# Substitutions in a minibinder against bacterial F-type ATPase subunit delta

The target is bacterial F-type ATPase subunit delta, or possibly one domain of it.

Target sequence: MNKKTVNTLALYSFKKNNLDLAKFKRISRVLKKSDLRTYLKALKRLIDKQTVYISIPENNEIKAFVQKTFSVIYPEKKIEITIDSTLLAGVKIRNYDNIYELSLKDLLENNLRKIADYDK

Starting binder sequence: MSLESFIKLSEELKKKIKEQLDKIQKKFDDELESLFKELKKAKDDEDKKELQKELIIAVAEHAVFLMLRSEIEKILEEREQ

Modelled complex:
Amino acid sequence: MNKKTVNTLALYSFKKNNLDLAKFKRISRVLKKSDLRTYLKALKRLIDKQTVYISIPENNEIKAFVQKTFSVIYPEKKIEITIDSTLLAGVKIRNYDNIYELSLKDLLENNLRKIADYDK
Amino acid sequence: MSLESFIKLSEELKKKIKEQLDKIQKKFDDELESLFKELKKAKDDEDKKELQKELIIAVAEHAVFLMLRSEIEKILEEREQ
Repeated sequence: MNKKTVNTLALYSFKKNNLDLAKFKRISRVLKKSDLRTYLKALKRLIDKQTVYISIPENNEIKAFVQKTFSVIYPEKKIEITIDSTLLAGVKIRNYDNIYELSLKDLLENNLRKIADYDK
Repeated sequence: MSLESFIKLSEELKKKIKEQLDKIQKKFDDELESLFKELKKAKDDEDKKELQKELIIAVAEHAVFLMLRSEIEKILEEREQ
């Protein structure tokens, strides 16, 4: 089965923005191993286009804040938050091909004057 | 200076630090509110995309500030316990 046909099966497995689990299960069962690998890669790309991935350190208040605000920014996308314990203070945001990272150092450098003005 | 007077001064300093953190947080909150209002009013898709980019930055900055605030408040409370 050629790659174009497998990609069409991946598109067919979605109804709007949601994976149809019944279609996914049927198609996955009948594809040979190489076609299944291609199909799963195509599904992952489709899911990634509809999902915003956010990595933060462990903090329930920040998780709730990020979930709420990104749901308003991208109401049509799924917001998926991962706790990364290696992050001391920072956030990583991936919206398909677009990656944005901000550290505590970046925040201080970008906004030092705002922070200093509140001492007065 | 007595120990009791030092404890009082320490508590006043903690209160002032928390008040400054609240003021900074309000500025971030107001910026987000303003940007969300602009996003809601935007009719052009290119304007919406630019506002979404601005909002990502503003939300990320606000989130990292909340992380910083959390660490400052932990330090202040460690001295009490």

All structures and effects on binding described here come from computation, and none from measurement.

## K23Q, I57V and F65A

In the starting binder, Lys23 has no steady target contact, Ile57 rests on target Tyr100, and Phe65 grazes target Leu107. Replacing all three is predicted to be severely damaging. The mutant cannot be placed reliably on the target, so no contacts explain the loss. The starting design remains the current lead.

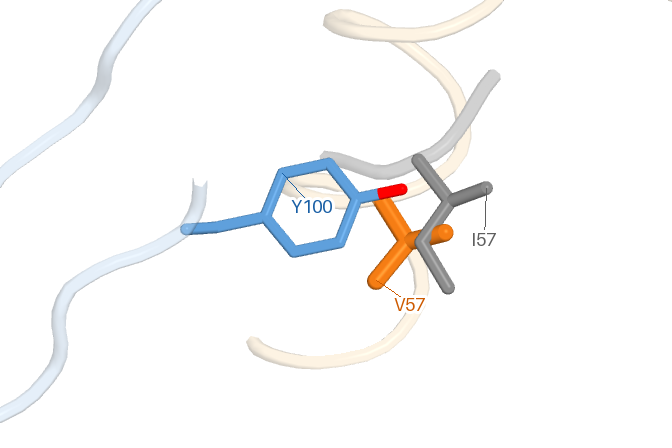
I57V beside target Tyr100, with the old side chain in gray, the new one in orange and the target residue in blue. In every panel, a dashed line is a polar contact in that particular model; only those that persist from model to model count as bonds in the text.

## Q20I, I24V and V59A

Binder Gln20 and Ile24, in helix 1, make no lasting target contact, while Val59 in helix 2 lies against target Phe65, Thr69 and Phe70. The modelled interaction gets stronger with these substitutions, and the mutant becomes the current lead.

Ile20 reaches target Tyr118, Val24 remains unengaged, and Ala59 keeps only target Phe70. Binder Phe28 also comes to touch target Leu107. Added nonpolar contact along helix 1 may explain the gain, perhaps with alanine allowing a closer approach, but no substitution is tested separately.

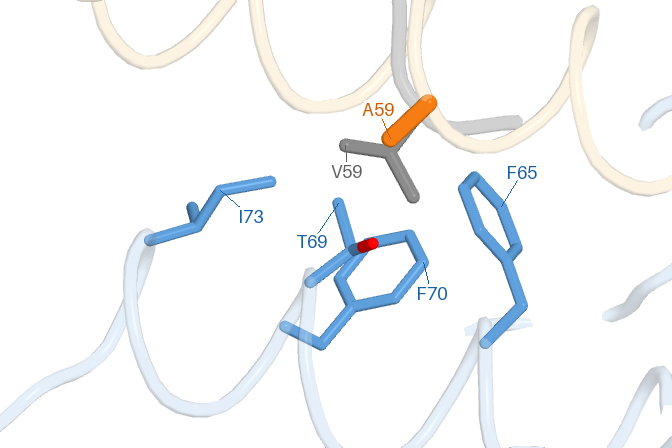
V59A with target Phe65, Thr69, Phe70 and Ile73.

## E71M

Binder Glu71, in helix 2, sits near the like charge of target Glu58. Substituting methionine is predicted to be very harmful, and the current lead is kept. No dependable bound arrangement emerges. Removing a repulsion would ordinarily be expected to help, so the contacts leave this result unexplained.

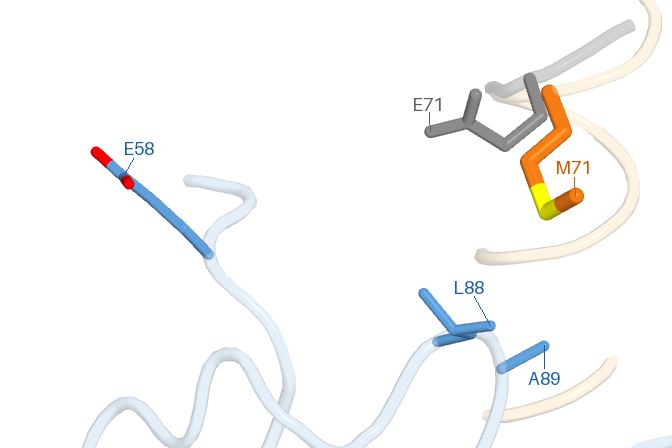
E71M with target Glu58, Leu88 and Ala89.

## I57A

In the current lead, Ile57 of helix 2 only brushes target Tyr100. Alanine is predicted to be tolerated, with no clear change, and is not adopted. Ala57 sits against the same tyrosine, which suggests that the extra bulk of isoleucine contributes little.

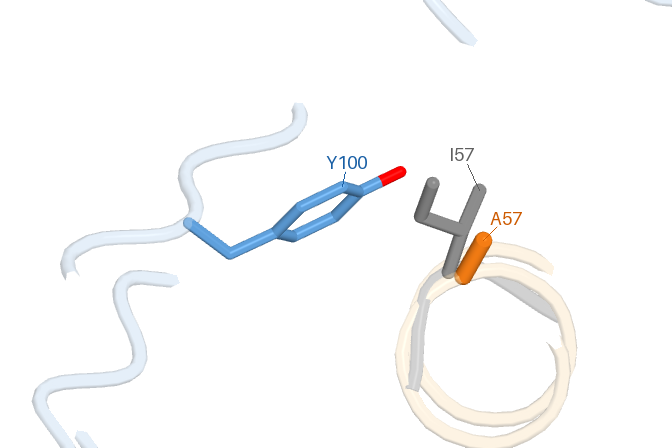
I57A next to target Tyr100.

## M67Q

Binder Met67, in helix 2, contacts target Ile56, Pro57, Ile62, Ala89 and Gly90. With glutamine here, the modelled interaction stays about as strong, and the current lead stands.

Gln67 retains target Pro57, Ile62 and Gly90 and forms a hydrogen bond with the Gly90 backbone. Elsewhere, binder Lys27 gains hydrogen bonds to the backbone of target Asp117 and Lys120, and binder Phe28 meets target Lys114. The new polar contacts may roughly offset the lost nonpolar ones.

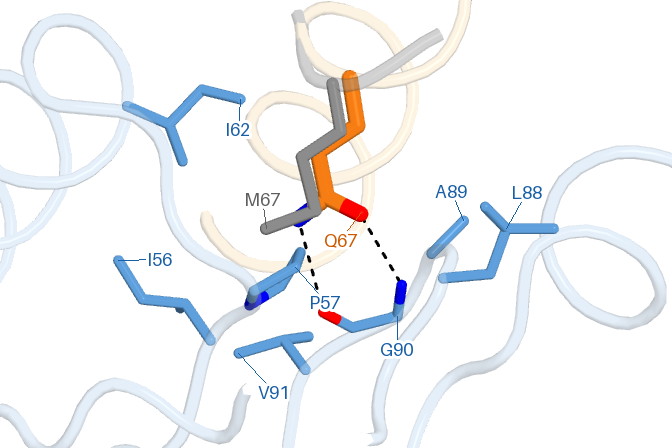
M67Q among target Ile56, Pro57, Ile62, Ala89 and Gly90.

## I57Y

Tyrosine replaces binder Ile57, which makes glancing contact with target Tyr100. The substitution is predicted to be harmless but offers no advantage, so it is set aside. Tyr57 leans on the target ring. Since small and large side chains fare alike, this position probably lies at a roomy edge of the interface.

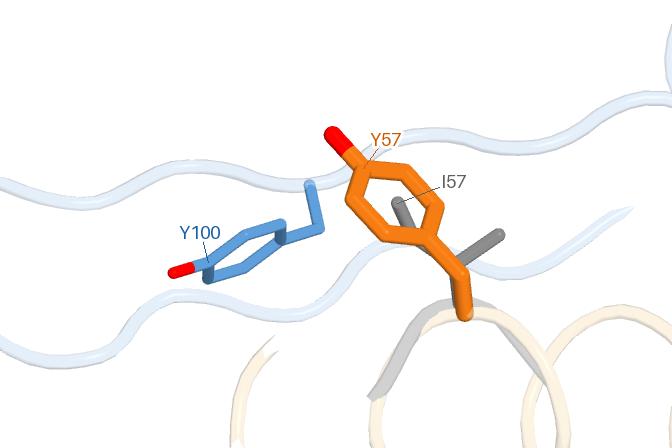
I57Y next to target Tyr100.

## F28L, F36Y and E61R

In binder helix 1, Phe28 touches target Leu107 and Asn111, and Phe36 touches target Val72 and Ile73. Glu61 in helix 2 lies along target Leu102 and Leu107 and hydrogen-bonds to target Asn110 and Asn111. The combination is predicted to be highly damaging and is dropped.

The model finds no trustworthy placement for this mutant. Reversing the charge at position 61 or altering either aromatic contact could be responsible, but the effects cannot be separated.

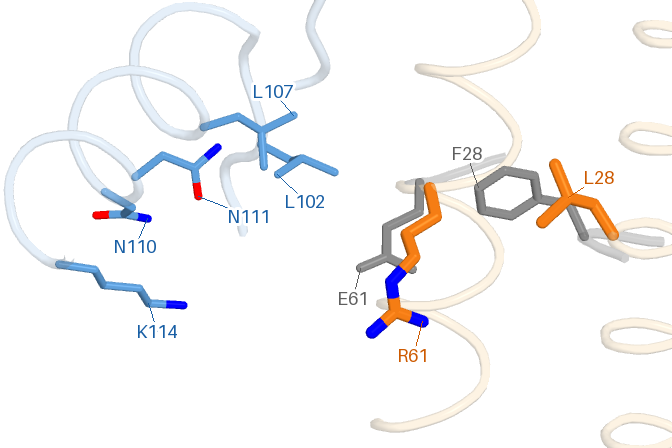
E61R and F28L with target Leu102, Leu107, Asn110, Asn111 and Lys114.

## I56V

Binder Ile56, in helix 2, contacts target Tyr74 and Tyr100. Shortening it to valine is predicted to be advantageous, making this mutant the current lead. Val56 keeps both tyrosines and adds target Phe70 and Ile93. The smaller branched side chain probably settles deeper into this hydrophobic pocket, touching more of it despite having one carbon fewer.

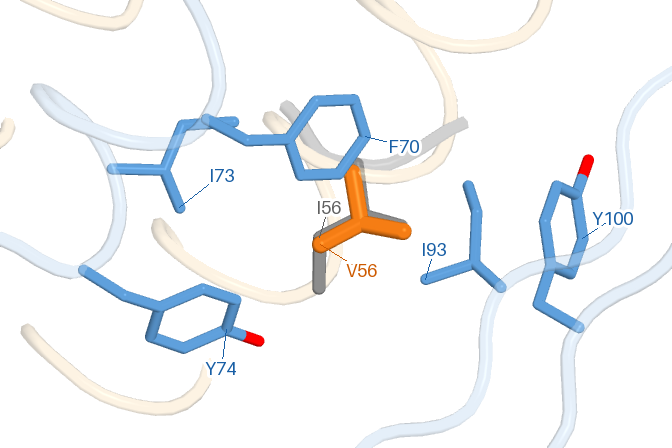
I56V among target Phe70, Ile73, Tyr74, Ile93 and Tyr100.

## E11Q, H62A and M67Q

Binder Glu11, in helix 1, has no regular target partner. In helix 2, His62 touches target Phe65, and Met67 touches target Ile56, Pro57, Ile62, Ala89 and Gly90. Together the substitutions make the modelled interaction stronger, and all three pass into the current lead.

Gln11 stays out of contact, Ala62 still meets target Phe65, and Gln67 again hydrogen-bonds to the target Gly90 backbone. Binder Val24 gains target Ile115, while binder Lys27 contacts target Lys114 and hydrogen-bonds to the target Asp117 backbone. M67Q alone is neutral in an earlier lead, so the gain may arise from its companions or from the combination.

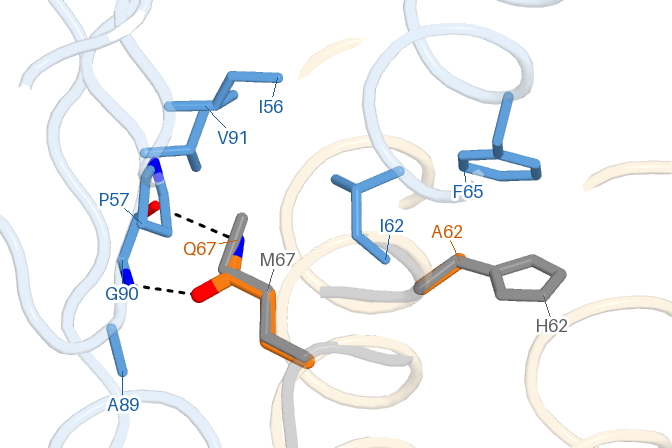
M67Q and H62A with target Pro57, Ile62, Phe65 and Gly90.

## A60V, V64I and Q67R

These substitutions all enlarge side chains of binder helix 2. Ala60 faces target Tyr100 and Leu102, and Val64 nestles among target Gly90, Val91, Leu102, Leu104 and Leu107. Gln67 holds the target Gly90 backbone. The modelled interaction gets much weaker, and the mutant is discarded.

Val60 trades target Tyr100 for Val91 and Ile93, Ile64 loses target Gly90 and Val91, and Arg67 hydrogen-bonds to the target Leu88 backbone instead. Binder Val56, Ile57 and Glu61 also lose nonpolar contacts, although Glu61 gains a hydrogen bond to target Asn110. The combined bulk probably shifts the helix out of its seat.

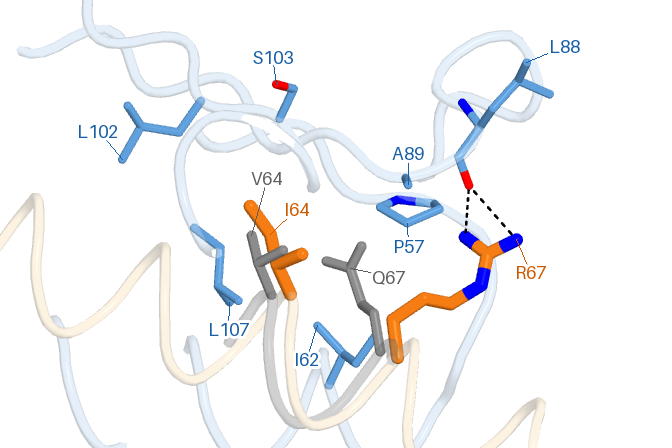
V64I and Q67R with target Pro57, Ile62, Leu88, Leu102, Ser103 and Leu107.

## F36K, Q52I and L55V

Binder Phe36, Gln52 and Leu55 converge on target Ile73. Phe36 also covers target Thr69 and Val72, while Gln52 touches target Tyr74 and hydrogen-bonds to the Ile73 backbone. Changing this cluster is predicted to be very harmful, so the current lead is retained.

Lys36 has no stable contact, Ile52 merely skims target Tyr74, and only Val55 stays on target Ile73. Binder Lys23 and Lys27 also lose target Tyr118. The likely causes are the loss of aromatic cover and of a hydrogen bond that an isoleucine side chain cannot form.

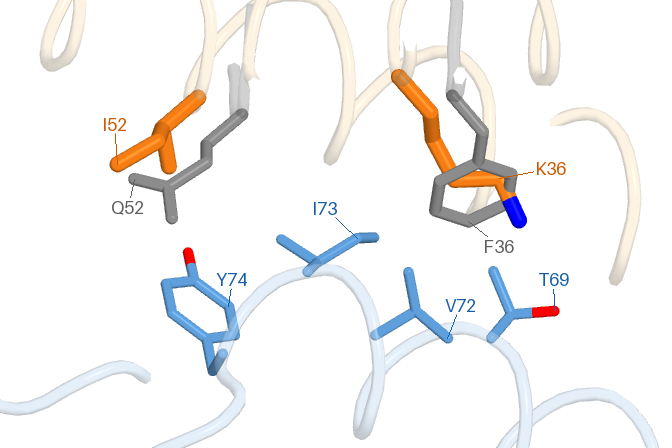
Q52I and F36K with target Thr69, Val72, Ile73 and Tyr74.

## A63I

Binder Ala63, in helix 2, abuts target Phe65. Isoleucine is predicted to be tolerated without clear benefit and is not carried forward.

Ile63 extends to target Val66 and Val91, and binder Gln67 gains target Ala89. However, binder Leu32, Phe36 and Val56 lose target Phe65, Thr69 and Phe70, respectively. The local gains appear to be cancelled by a looser fit nearby.

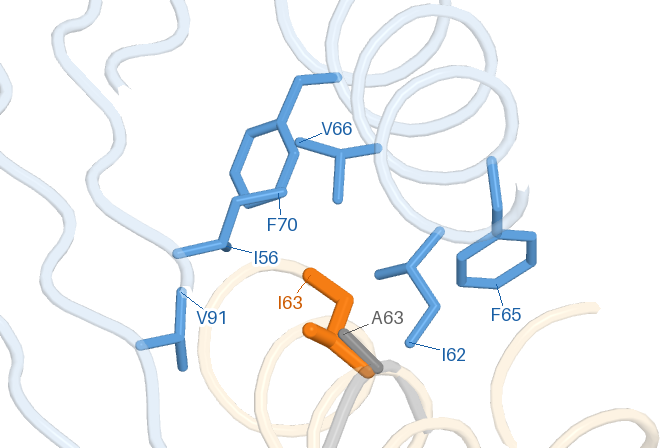
A63I among target Ile62, Phe65, Val66, Phe70 and Val91.

## F28M, L66Y and S70A

Binder Phe28 contacts target Leu107, Asn111 and Lys114. In helix 2, Leu66 lies on target Ile62 and Phe65, and Ser70 hydrogen-bonds to target Asn59. The modelled interaction gets weaker in this mutant, which is not kept.

Tyr66 preserves the partners of leucine, but Met28 only grazes target Leu107, and Ala70 lacks the hydroxyl needed for the hydrogen bond. Binder Lys23 and Val24 also lose target Tyr118. A less firmly seated helix 1 and the missing bond may both contribute.

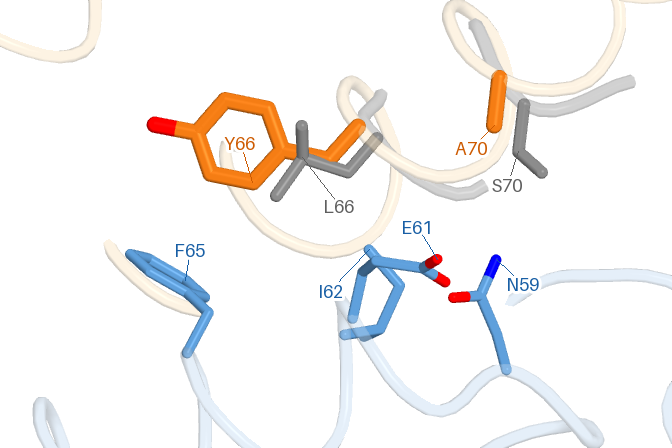
L66Y and S70A with target Asn59, Glu61, Ile62 and Phe65.

## E38A, I57A and A63I

Binder Glu38, in helix 1, makes no persistent target contact, whereas Ile57 and Ala63 touch target Tyr100 and Phe65, respectively. The set is predicted to be harmless but no improvement, leaving the current lead in place.

Ala38 stays unengaged, Ala57 keeps target Tyr100, and Ile63 again adds target Val66 and Val91. Binder Val24 and Lys27 give up some contacts. The result agrees with the neutral effects of I57A and A63I alone.

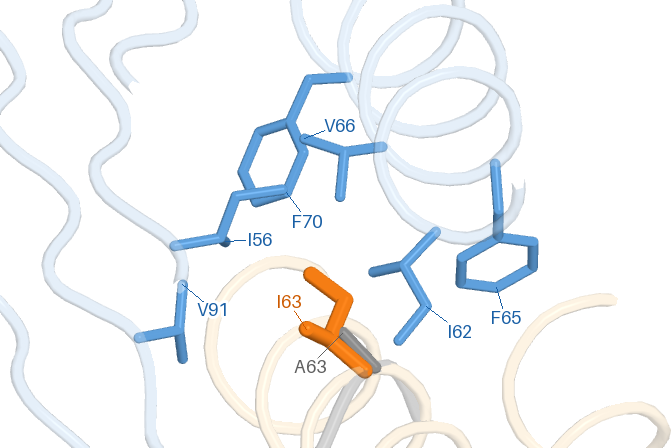
A63I with target Phe65, Val66, Phe70 and Val91.

## I20G, F36Y and V64A

Binder Ile20 touches target Tyr118, and Phe36 covers target Thr69, Val72 and Ile73. Val64 fills the hollow formed by target Gly90, Val91, Leu102, Leu104 and Leu107. This mutant is predicted to be severely damaging to binding and is rejected.

Gly20 loses its contact, Tyr36 retains only target Val72, and Ala64 retains only target Leu107. Reduced hydrophobic burial is the likely cause, and glycine may also destabilize helix 1, though the share of each substitution is unknown.

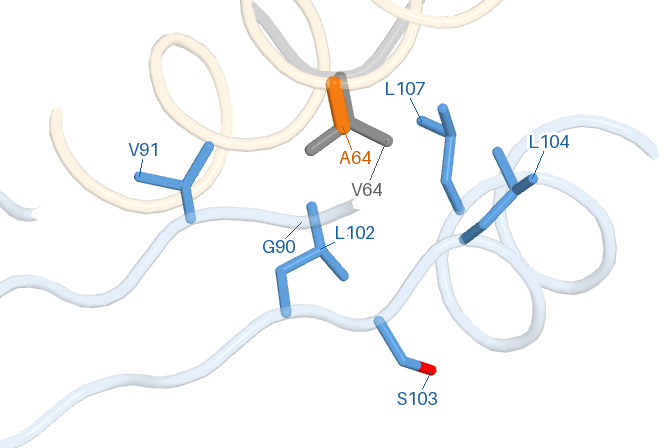
V64A among target Gly90, Val91, Leu102, Leu104 and Leu107.

## K23Y, F28S and E61F

Binder Lys23 lies along target Tyr118, and Phe28 meets target Leu107, Asn111 and Lys114. Binder Glu61 touches target Leu102 and Leu107 and hydrogen-bonds to target Asn111. A far weaker modelled interaction follows the substitutions, and the current lead is unchanged.

Neither Tyr23 nor Ser28 holds a steady contact, and Phe61 touches target Leu107 and Asn111 without the hydrogen bond. Binder Val24 and Lys27 lose contacts too, suggesting that helix 1 pulls away from the target's C-terminal helix.

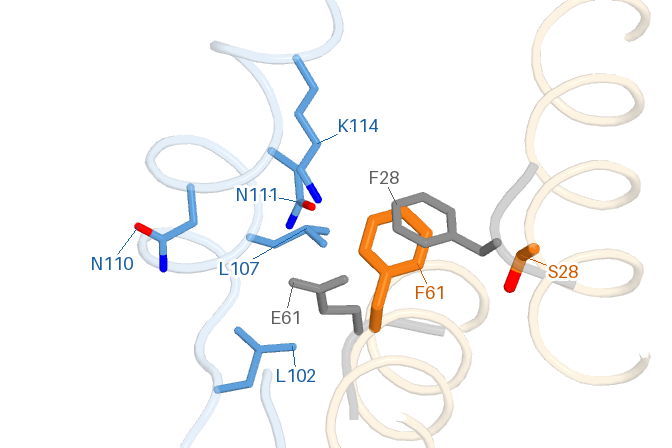
E61F and F28S with target Leu102, Leu107, Asn111 and Lys114.

## F28Q, V56F and E61D

Binder Phe28 and Glu61 both engage target Leu107 and Asn111, while Val56 occupies the pocket of target Phe70, Tyr74, Ile93 and Tyr100. These substitutions are predicted to be highly harmful together and are not adopted.

No reliable complex is obtained, so any explanation is tentative. Phenylalanine may overfill the pocket, glutamine lacks the aromatic surface at position 28, and aspartate may be too short to reach target Asn111.

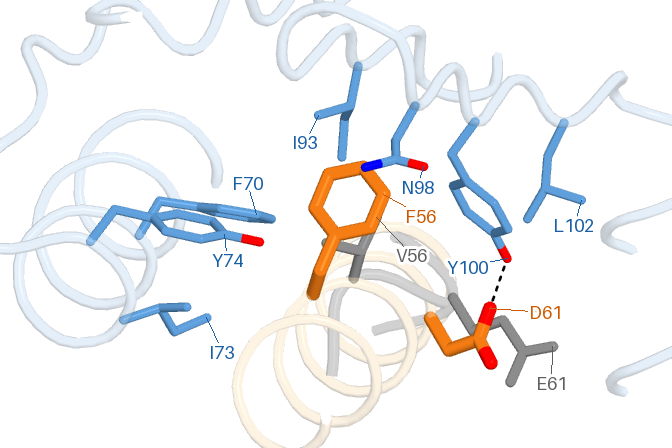
V56F and E61D with target Phe70, Tyr74, Ile93, Tyr100 and Leu102.

## The final design and the target's preferences

The best design carries E11Q, Q20I, I24V, I56V, V59A, H62A and M67Q. Its modelled interaction is far stronger than that of the starting binder, and its interface is predicted with confidence.

Final binder sequence: MSLESFIKLSQELKKKIKEILDKVQKKFDDELESLFKELKKAKDDEDKKELQKELVIAAAEAAVFLQLRSEIEKILEEREQ

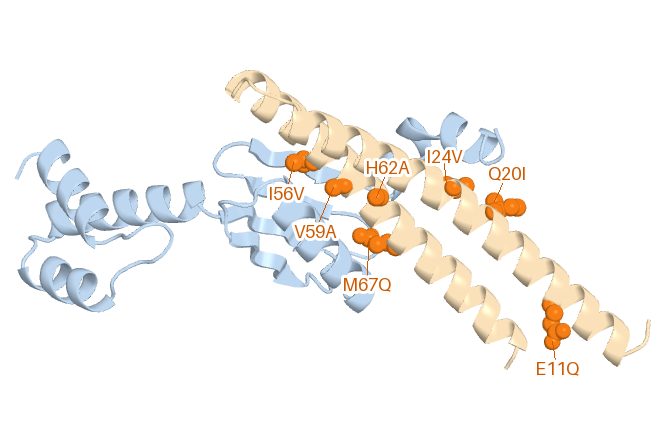
The whole final complex, with the target in pale blue, the binder in pale orange and the side chains that differ from the start as orange spheres.

The predictions favor compact nonpolar side chains along the center of binder helix 2. Val56 suits the pocket of target Phe70, Tyr74, Ile93 and Tyr100, and it is the only gain traced to a single substitution. Binder Ala59, Ala60 and Ala62 complete a low surface, while Val64 fits among target Val91, Leu102, Leu104 and Leu107. Mutants that include a larger or smaller residue at position 64 fare much worse. Binder positions 57 and 63 are more permissive.

On helix 1, the predictions favor keeping Phe28 against target Leu107, Asn111 and Lys114, and Phe36 over target Thr69, Val72 and Ile73. Every mutant replacing either ring is predicted to bind more weakly, although each carries other substitutions too. Nonpolar Ile20 and Val24 extend the interface to target Tyr118.

Around this core, the favored polar residues have specific hydrogen-bond partners. Binder Lys27, Gln52 and Gln67 reach the backbone of target Asp117, Ile73 and Gly90, respectively, and binder Glu61 and Ser70 reach target Asn111 and Asn59. The predictions argue against enlarging several central side chains at once, removing the aromatic contacts, or giving up the hydrogen bonds at binder positions 52, 61 and 70. They also favor keeping binder Glu71 over methionine, despite the like charge nearby.